Client: Which surface of this bacterial endonuclease does the antibody Fv cover? The target sequence is: MMKVYVLQSEKDGSQYVGMSNDTQRRLKEHNRGSVRSTKSKLPWKKIYEEKYENRIEARKREKYLKSAAGRRFRKTLGD

The starting design is: VH: QVQLVQSGAEVKKPGASVKVSCKASGYTFTDGVIHWVRQAPGQGLEWMGRILPYNGDTKYAPRLQDRVTMTRDTSTSTVYMELSSLRSEDTAVYYCARVRLFRGAYWGQGTTVTVSS VL: DVVMTQSPLSLPVTLGQPASISCKSSQSLDPDFPANSLNWFQQRPGQSPRRLIYWISRRASGVPDRFSGSGSGTDFTLKISRVEAEDVGVYYCMQQSGRTLTFGQGTRLEIK

The predicted pose of the binder on its target:
């Protein structure tokens, strides 16, 4: 079971898109400052997730959410 | 300095329609969601619905869905709420609001709509 | 649909004393998913609502520290440690879910 998730920074409202089989653990890693790309904008909150049975479909969705069209979709999820 | 500025007060007869505007400034208009919330005299806040300005998608409270229409104009950064077939119980202050998850909530000043015969 | 139920609906308080307002949701709120988060709003007479608390316990900018929020699951509380004259108004809990808003009935706080 793979999840595609969206985090939003409480600091400045910026967003991060990722994939994980355990988004609770991954969120804790982000908020511990263990992830270089997100540590400057702590803390982070999970604002969206989708479940997929396989990694291939999850990665297709992750790529979409990182695209310009996906960014427009993500503007509706939180701030 | 996010601002939501609404159109002025309206007095209407039963059966008429009202259209209230809400002009947004101080942020990118297509970001996020605009809600409409009303408050009858002496009563609580009632959610009417919301619009996504970037594509115009709407969701309405079931109680009002047959009579409410929300639209937007991206060129003027303005949303509109129209309520048709007005009744005396539609007398209320109507608010537009941008309610962010964790960075701020911004309300328009309110528009009083009075429905009387 | 989620229903938010506040108690009490009327709350007379002596100046300088604490106040507590309860809010119950008909469905459990997920603490790891702030799109379903619990908010508290204050509405002073003749004014638009003002957010006091977001995400259960976070104070909004400019809100005095005598206001605090707590709770989990279905049960949430707003506390004012020492009520001041400027605190008169109506207090609403509100749950945001799937980009919809659900308000409690409101609690009218008055100085007795």
């Amino acid at each position: 079971m793979m999840k595609v998730y969206v985090l939003q920074s409480e600091k400045d409202g910026s967003q991060y898109v990722g994939m994980s089989n355990d988004t609770q653990r991954r969120l804790k890693e982000h908020n511990r400052g263990s992830v270089r790309s997100t540590k400057s904008k702590l803390p982070w909150k999970k604002i969206y997730e989708e479940k997929y049975e396989n990694r291939i479909e999850a990665r297709k969705r992750e790529k979409y959410l990182k695209s310009a069209a996906g960014r427009r979709f993500r503007k509706t999820l939180g701030d | 300095q996010v601002q939501l500025v609404q159109s002025g007060a309206e007095v209407k007869k039963p059966g008429a329609s009202v259209k209230v505007s809400c002009k947004a400034s101080g942020y990118t208009f297509t970001d996020g969601v605009i809600h409409w919330v009303r408050q009858a005299p002496g009563q609580g806040l009632e959610w009417m619905g919301r619009i996504l300005p970037y594509n115009g998608d709407t969701k309405y409270a079931p109680r009002l869905q047959d009579r409410v229409t929300m639209t937007r104009d991206t060129s003027t950064s303005t949303v509109y709420m129209e309520l048709s077939s007005l009744r005396s119980e539609d007398t209320a202050v109507y608010y537009c609001a941008r309610v962010r998850l964790f960075r701020g909530a911004y309300w328009g000043q309110g528009t009083t709509v009075t429905v009387s015969s | 649909d989620v229903v938010m139920t506040q108690s009490p609906l009327s709350l007379p308080v002596t100046l300088g004393q604490p106040a507590s307002i309860s809010c119950k949701s008909s469905q459990s709120l997920d603490p790891d998913f702030p799109a379903n988060s619990l908010n508290w709003f204050q509405q002073r007479p003749g004014q638009s609502p003002r957010r006091l608390i977001y995400w259960i316990s976070r104070r909004a900018s400019g809100v005095p520290d005598r206001f605090s929020g707590s709770g989990s699951g279905t049960d949430f509380t707003l506390k004012i440690s020492r009520v001041e004259a400027e605190d008169v108004g109506v207090y609403y809990c509100m749950q945001q879910s799937g980009r919809t808003l659900t308000f409690g009935q409101g609690t009218r706080l008055e100085i007795k």

Consultant: It covers a helix and the short acidic tail at the end of the target sequence, a nearby strand bearing lysines and hydrophobic residues, and a loop near the N terminus. All structures and outcomes here are computed predictions, with no binding measured in the laboratory. Numbering runs sequentially along each chain shown.

Client: What does VH Phe102 to Leu, in CDR-H3, do?

Consultant: It ranks better and becomes the working design. Phe lies against target Gln8, Ser9 and Glu10, while Leu trades Ser9 for Lys45. VH Val33 and Arg98 gain contact with target Asp79, although VH Arg100 stops packing there and VH Gly32 and Leu101 lose backbone hydrogen bonds. The smaller side chain may let the loops settle differently around the tail.

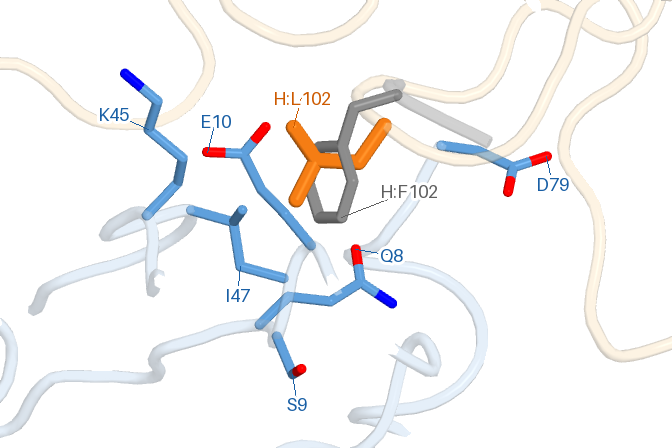
VH Phe102 to Leu is shown with the old side chain gray, the new one orange, and target residues, including Gln8, Glu10 and Lys45, blue. Only one of the repeated predictions is pictured each time, with dashes for its possible hydrogen bonds; the description keeps to bonds found in a majority of the models.

Client: How about VH Val99 to Ile in CDR-H3, with VL Arg99 to Trp in CDR-L3?

Consultant: That candidate ranks far worse. VH Val99 only grazes target Asp79, but VL Arg99 rests on target Thr76 and hydrogen bonds to its side chain and backbone. The edited Fv has no reliable placement. Losing those bonds to a bulky ring is a plausible cause, though the edits cannot be separated.

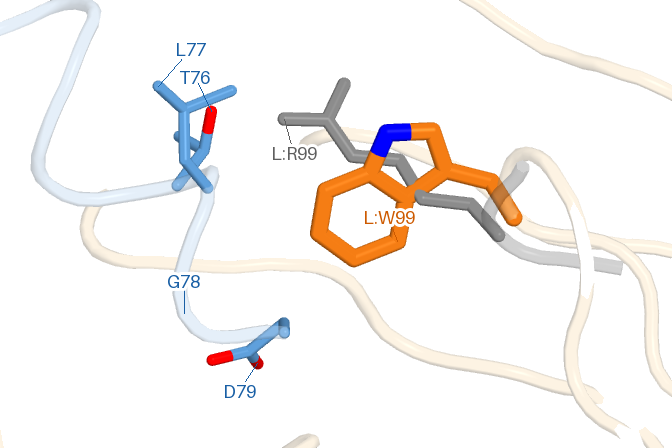
VL Arg99 to Trp is overlaid on the earlier pose, beside target Thr76 through Asp79.

Client: And VH Arg98 to Leu with VH Leu101 to Ile, both in CDR-H3?

Consultant: By the model, the pair is far less likely to bind. Arg98 forms a salt bridge with target Asp79, while Leu101 touches target Ile47 and pairs its backbone with Gly78. The new contacts are too uncertain to describe. The lost charge could be responsible, as could Ile branching close to the backbone.

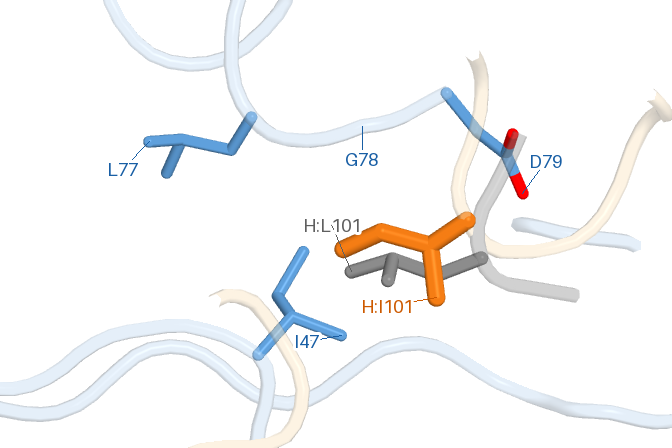
VH Leu101 to Ile appears with target Ile47, Leu77, Gly78 and Asp79.

Client: What happens with VL Trp55 to Gly, in CDR-L2?

Consultant: It ranks far worse. The Trp lies against Lys45 on the target strand, and with Gly no dependable complex emerges. A broad ring suits the long hydrocarbon stem of lysine, so removing it probably leaves a gap, and may also deprive neighbouring loops of support.

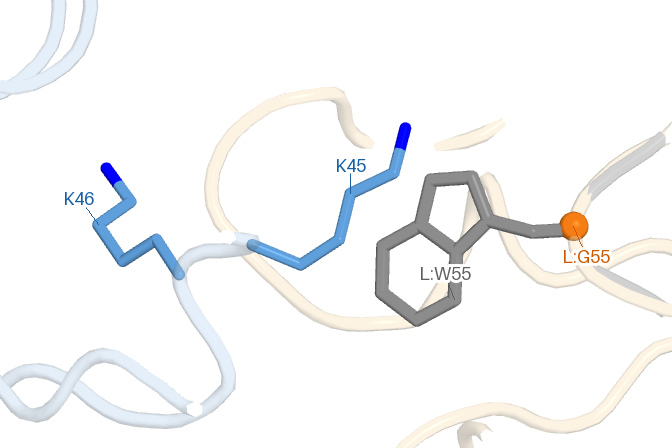
VL Trp55 to Gly is overlaid on the earlier pose, near target Lys45 and Lys46.

Client: What about VH Asp31 to Ser, in CDR-H1?

Consultant: The model makes binding far less likely. Asp31 sits against Lys75 on the target helix, whereas the Ser candidate cannot be placed with confidence. I infer that a short, neutral hydroxyl cannot replace the negative charge beside that lysine.

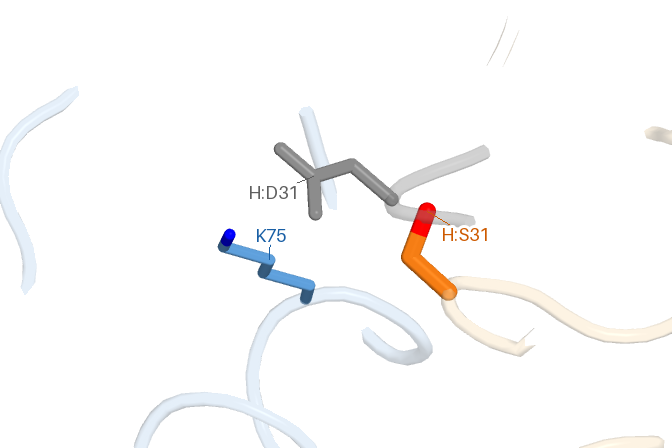
VH Asp31 to Ser is drawn with target Lys75.

Client: Suppose VH Val99 to Ile comes with VH Arg103 to Gly, also in CDR-H3?

Consultant: This ranks better, and both edits enter the working design. Ile99 skims target Asp79 just as Val does, and Gly103 gives up the contacts Arg has with target Asp12 and Gly13. Elsewhere, VH Arg100 gains a hydrogen bond to the backbone of target Gly78, and VL Phe33 gains packing against target Lys46 and Ile47. Some contacts go, including that of VH Leu102 with target Gln8. The edited residues' own contacts do not explain the gain, and neither edit can take sole credit.

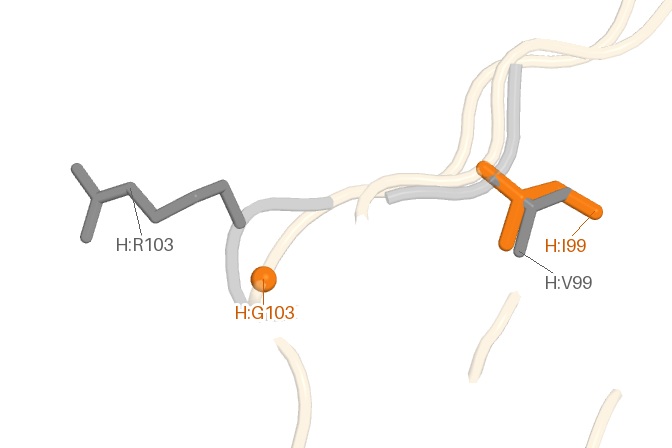
VH Arg103 to Gly and Val99 to Ile are shown with the old binder overlaid on the new pose.

Client: How does VH Asp31 to Ser fare on this new background?

Consultant: Again it ranks far worse. Asp31 still meets target Lys75 in the working design, and Ser again leaves the placement unresolved. The same result on both backgrounds strengthens the case for an acidic side chain here.

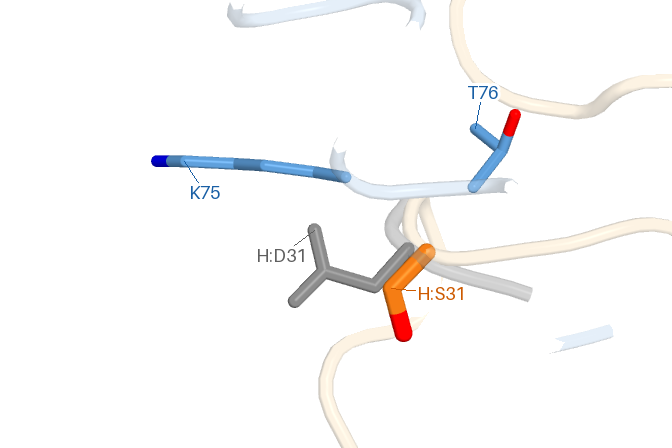
VH Asp31 to Ser is overlaid on the earlier pose, beside target Lys75 and Thr76.

Client: What of VH Tyr54 to Arg, in CDR-H2, together with VH Arg98 to Gln?

Consultant: That combination is far less likely to bind, by the model. Tyr54 spreads across target Arg72, Phe73 and Thr76, and Arg98 pairs with target Asp79. No trustworthy structure shows the replacements. Arg would bring positive charge to an already basic helix, and Gln cannot form a salt bridge, so either might do the damage.

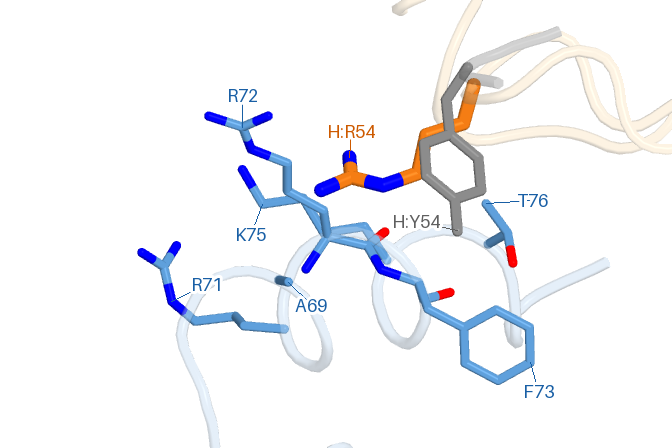
VH Tyr54 to Arg is overlaid on the earlier pose, among target residues including Arg72, Phe73 and Thr76.

Client: And VL Pro34 to Val, in CDR-L1?

Consultant: It ranks about the same, so Pro stays. Pro only brushes target Lys46. Val, which has the backbone NH that Pro lacks, forms a backbone hydrogen bond with that residue and leans on target Lys45. Other contacts appear too, but VH Arg100 loses its bond to target Gly78. New contacts need not add up to a better ranking.

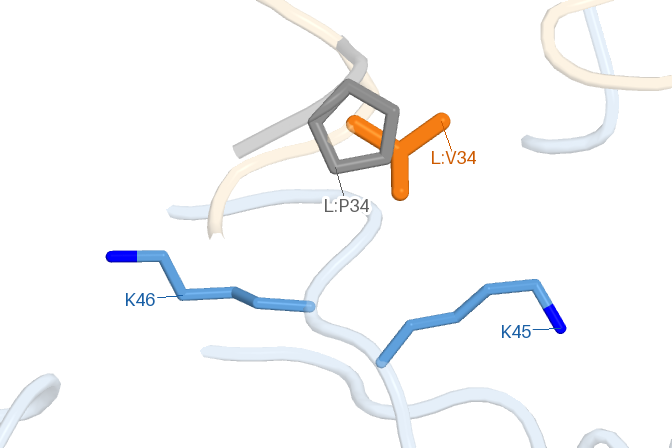
VL Pro34 to Val appears beside target Lys45 and Lys46.

Client: Where does VL Gln96 to Arg, in CDR-L3, come out?

Consultant: It is more likely to bind, by the model, and joins the working design. Gln scarcely reaches target Asp79, while Arg hydrogen bonds to its backbone. A longer, positive side chain plausibly suits this acidic chain end, even though the bond from VH Arg100 to target Gly78 disappears.

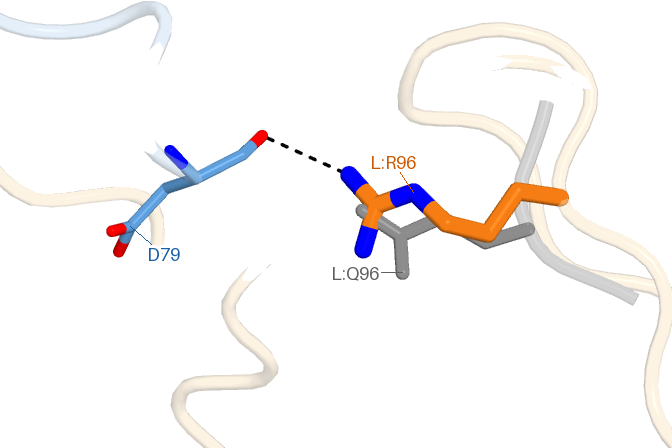
VL Gln96 to Arg is drawn with target Asp79.

Client: What follows from VH Gly103 to Arg plus VH Gly104 to Asn?

Consultant: The ranking is essentially unchanged, and the glycines remain. Neither CDR-H3 position keeps a lasting contact with the target, before or after. Since Arg can return here without evident cost, it would be unsafe to conclude that position 103 needs Gly.

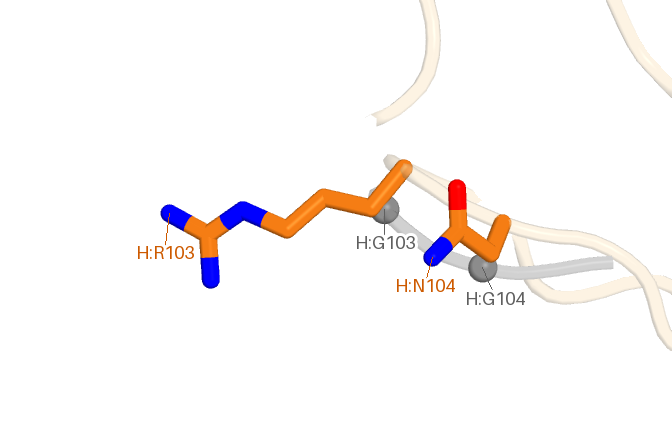
VH Gly103 to Arg and Gly104 to Asn are shown with no target residue near enough to draw.

Client: How about VH Val33 to Lys in CDR-H1, with VH Leu52 to Phe in CDR-H2?

Consultant: Together they rank far worse. Val33 nestles against target Asp79 and bonds to it through the backbone, while Leu52 lightly touches target Phe73 and Thr76. The candidate has no convincing bound arrangement. Both replacements are larger, so crowding is possible, however attractive Lys near Asp may look.

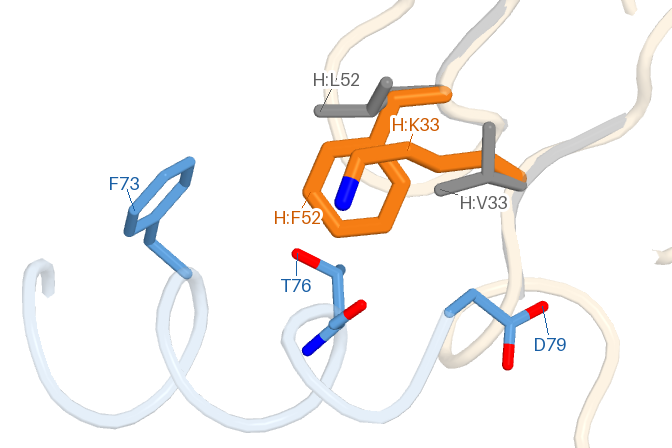
VH Val33 to Lys and Leu52 to Phe are overlaid on the earlier pose, near target Phe73, Thr76 and Asp79.

Client: What does VL Phe33 to Gln do in CDR-L1?

Consultant: It ranks worse, so Phe is kept. The ring lies along the target strand from Lys46 through Ile47 and Tyr48 to Glu49, whereas Gln finds no stable partner. A salt bridge appears between VL Arg58 and target Glu10 but evidently does not compensate. This stretch seems to prefer a broad nonpolar face to a flexible amide.

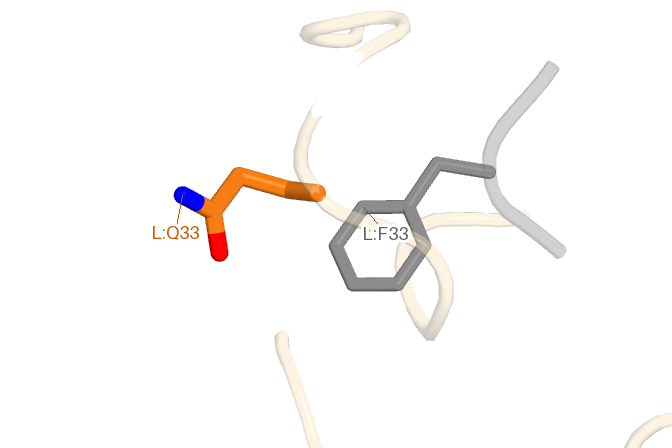
VL Phe33 to Gln is shown with the old binder overlaid on the new pose.

Client: And VH Tyr54 to Val with VL Arg99 to Ser?

Consultant: Binding becomes far less likely, by the model. Tyr54 covers target Arg72, Phe73 and Thr76, and VL Arg99 now hydrogen bonds to both target Thr76 and the backbone of Asp79. Where the edited Fv sits is uncertain. The shorter side chains probably cannot reach those partners, but their separate effects are unknown.

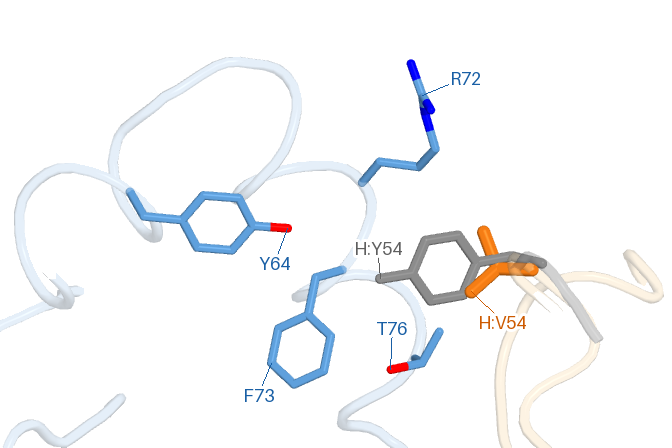
VH Tyr54 to Val is overlaid on the earlier pose, with target Tyr64, Arg72, Phe73 and Thr76.

Client: What about VH Thr30 to Ser, in CDR-H1?

Consultant: It ranks about level, and Thr stays. Either residue makes only glancing contact with target Thr76, so the extra methyl group appears to matter little.

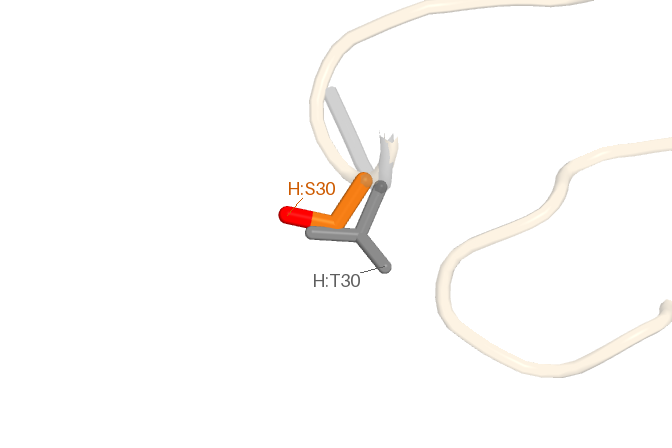
VH Thr30 to Ser is shown with no target residue close enough to draw.

Client: Which design is best overall, and what does this target want from a binder?

Consultant: The best carries VH Val99 to Ile, Phe102 to Leu and Arg103 to Gly, plus VL Gln96 to Arg. It ranks far better than the start, though confidence in its predicted interface is only moderate. Its sequence is: VH: QVQLVQSGAEVKKPGASVKVSCKASGYTFTDGVIHWVRQAPGQGLEWMGRILPYNGDTKYAPRLQDRVTMTRDTSTSTVYMELSSLRSEDTAVYYCARIRLLGGAYWGQGTTVTVSS VL: DVVMTQSPLSLPVTLGQPASISCKSSQSLDPDFPANSLNWFQQRPGQSPRRLIYWISRRASGVPDRFSGSGSGTDFTLKISRVEAEDVGVYYCMQRSGRTLTFGQGTRLEIK

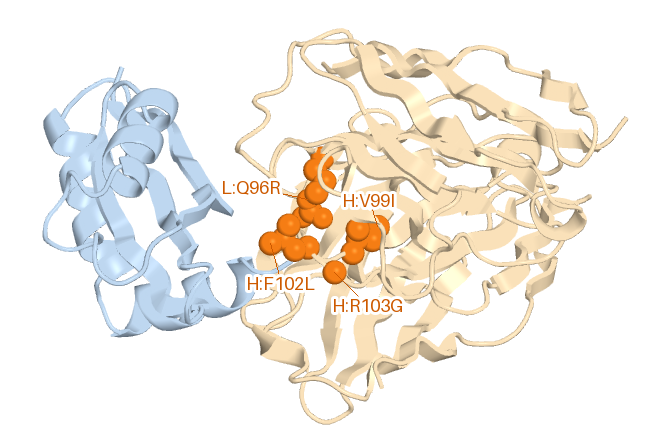
The whole complex shows the target in pale blue and the binder in pale orange, with side chains that differ from the start as orange spheres.

Consultant: The predictions favor positive side chains around target Asp79: VH Arg98 and Arg100 for salt bridges, and VL Arg96 and Arg99 for hydrogen bonds to its backbone. Compact VH Val33 and aliphatic VH Leu101 fit alongside. On the target helix, they favor acidic VH Asp31 by Lys75 and aromatic VH Tyr54 over Arg72, Phe73 and Thr76. On the strand, they favor nonpolar surfaces, with VL Trp55 and VH Leu102 against target Lys45 and VL Phe33 along Lys46 to Glu49, while VL Asp30 pairs with target Lys46.

They argue against neutralizing VH Asp31 or stripping the rings from VL Trp55 and Phe33. Paired edits also warn, less specifically, against replacing VH Tyr54, VH Arg98 or VL Arg99, or enlarging VH Val33 and Leu52 together. There appears to be more freedom at VH positions 30, 103 and 104 and VL position 34.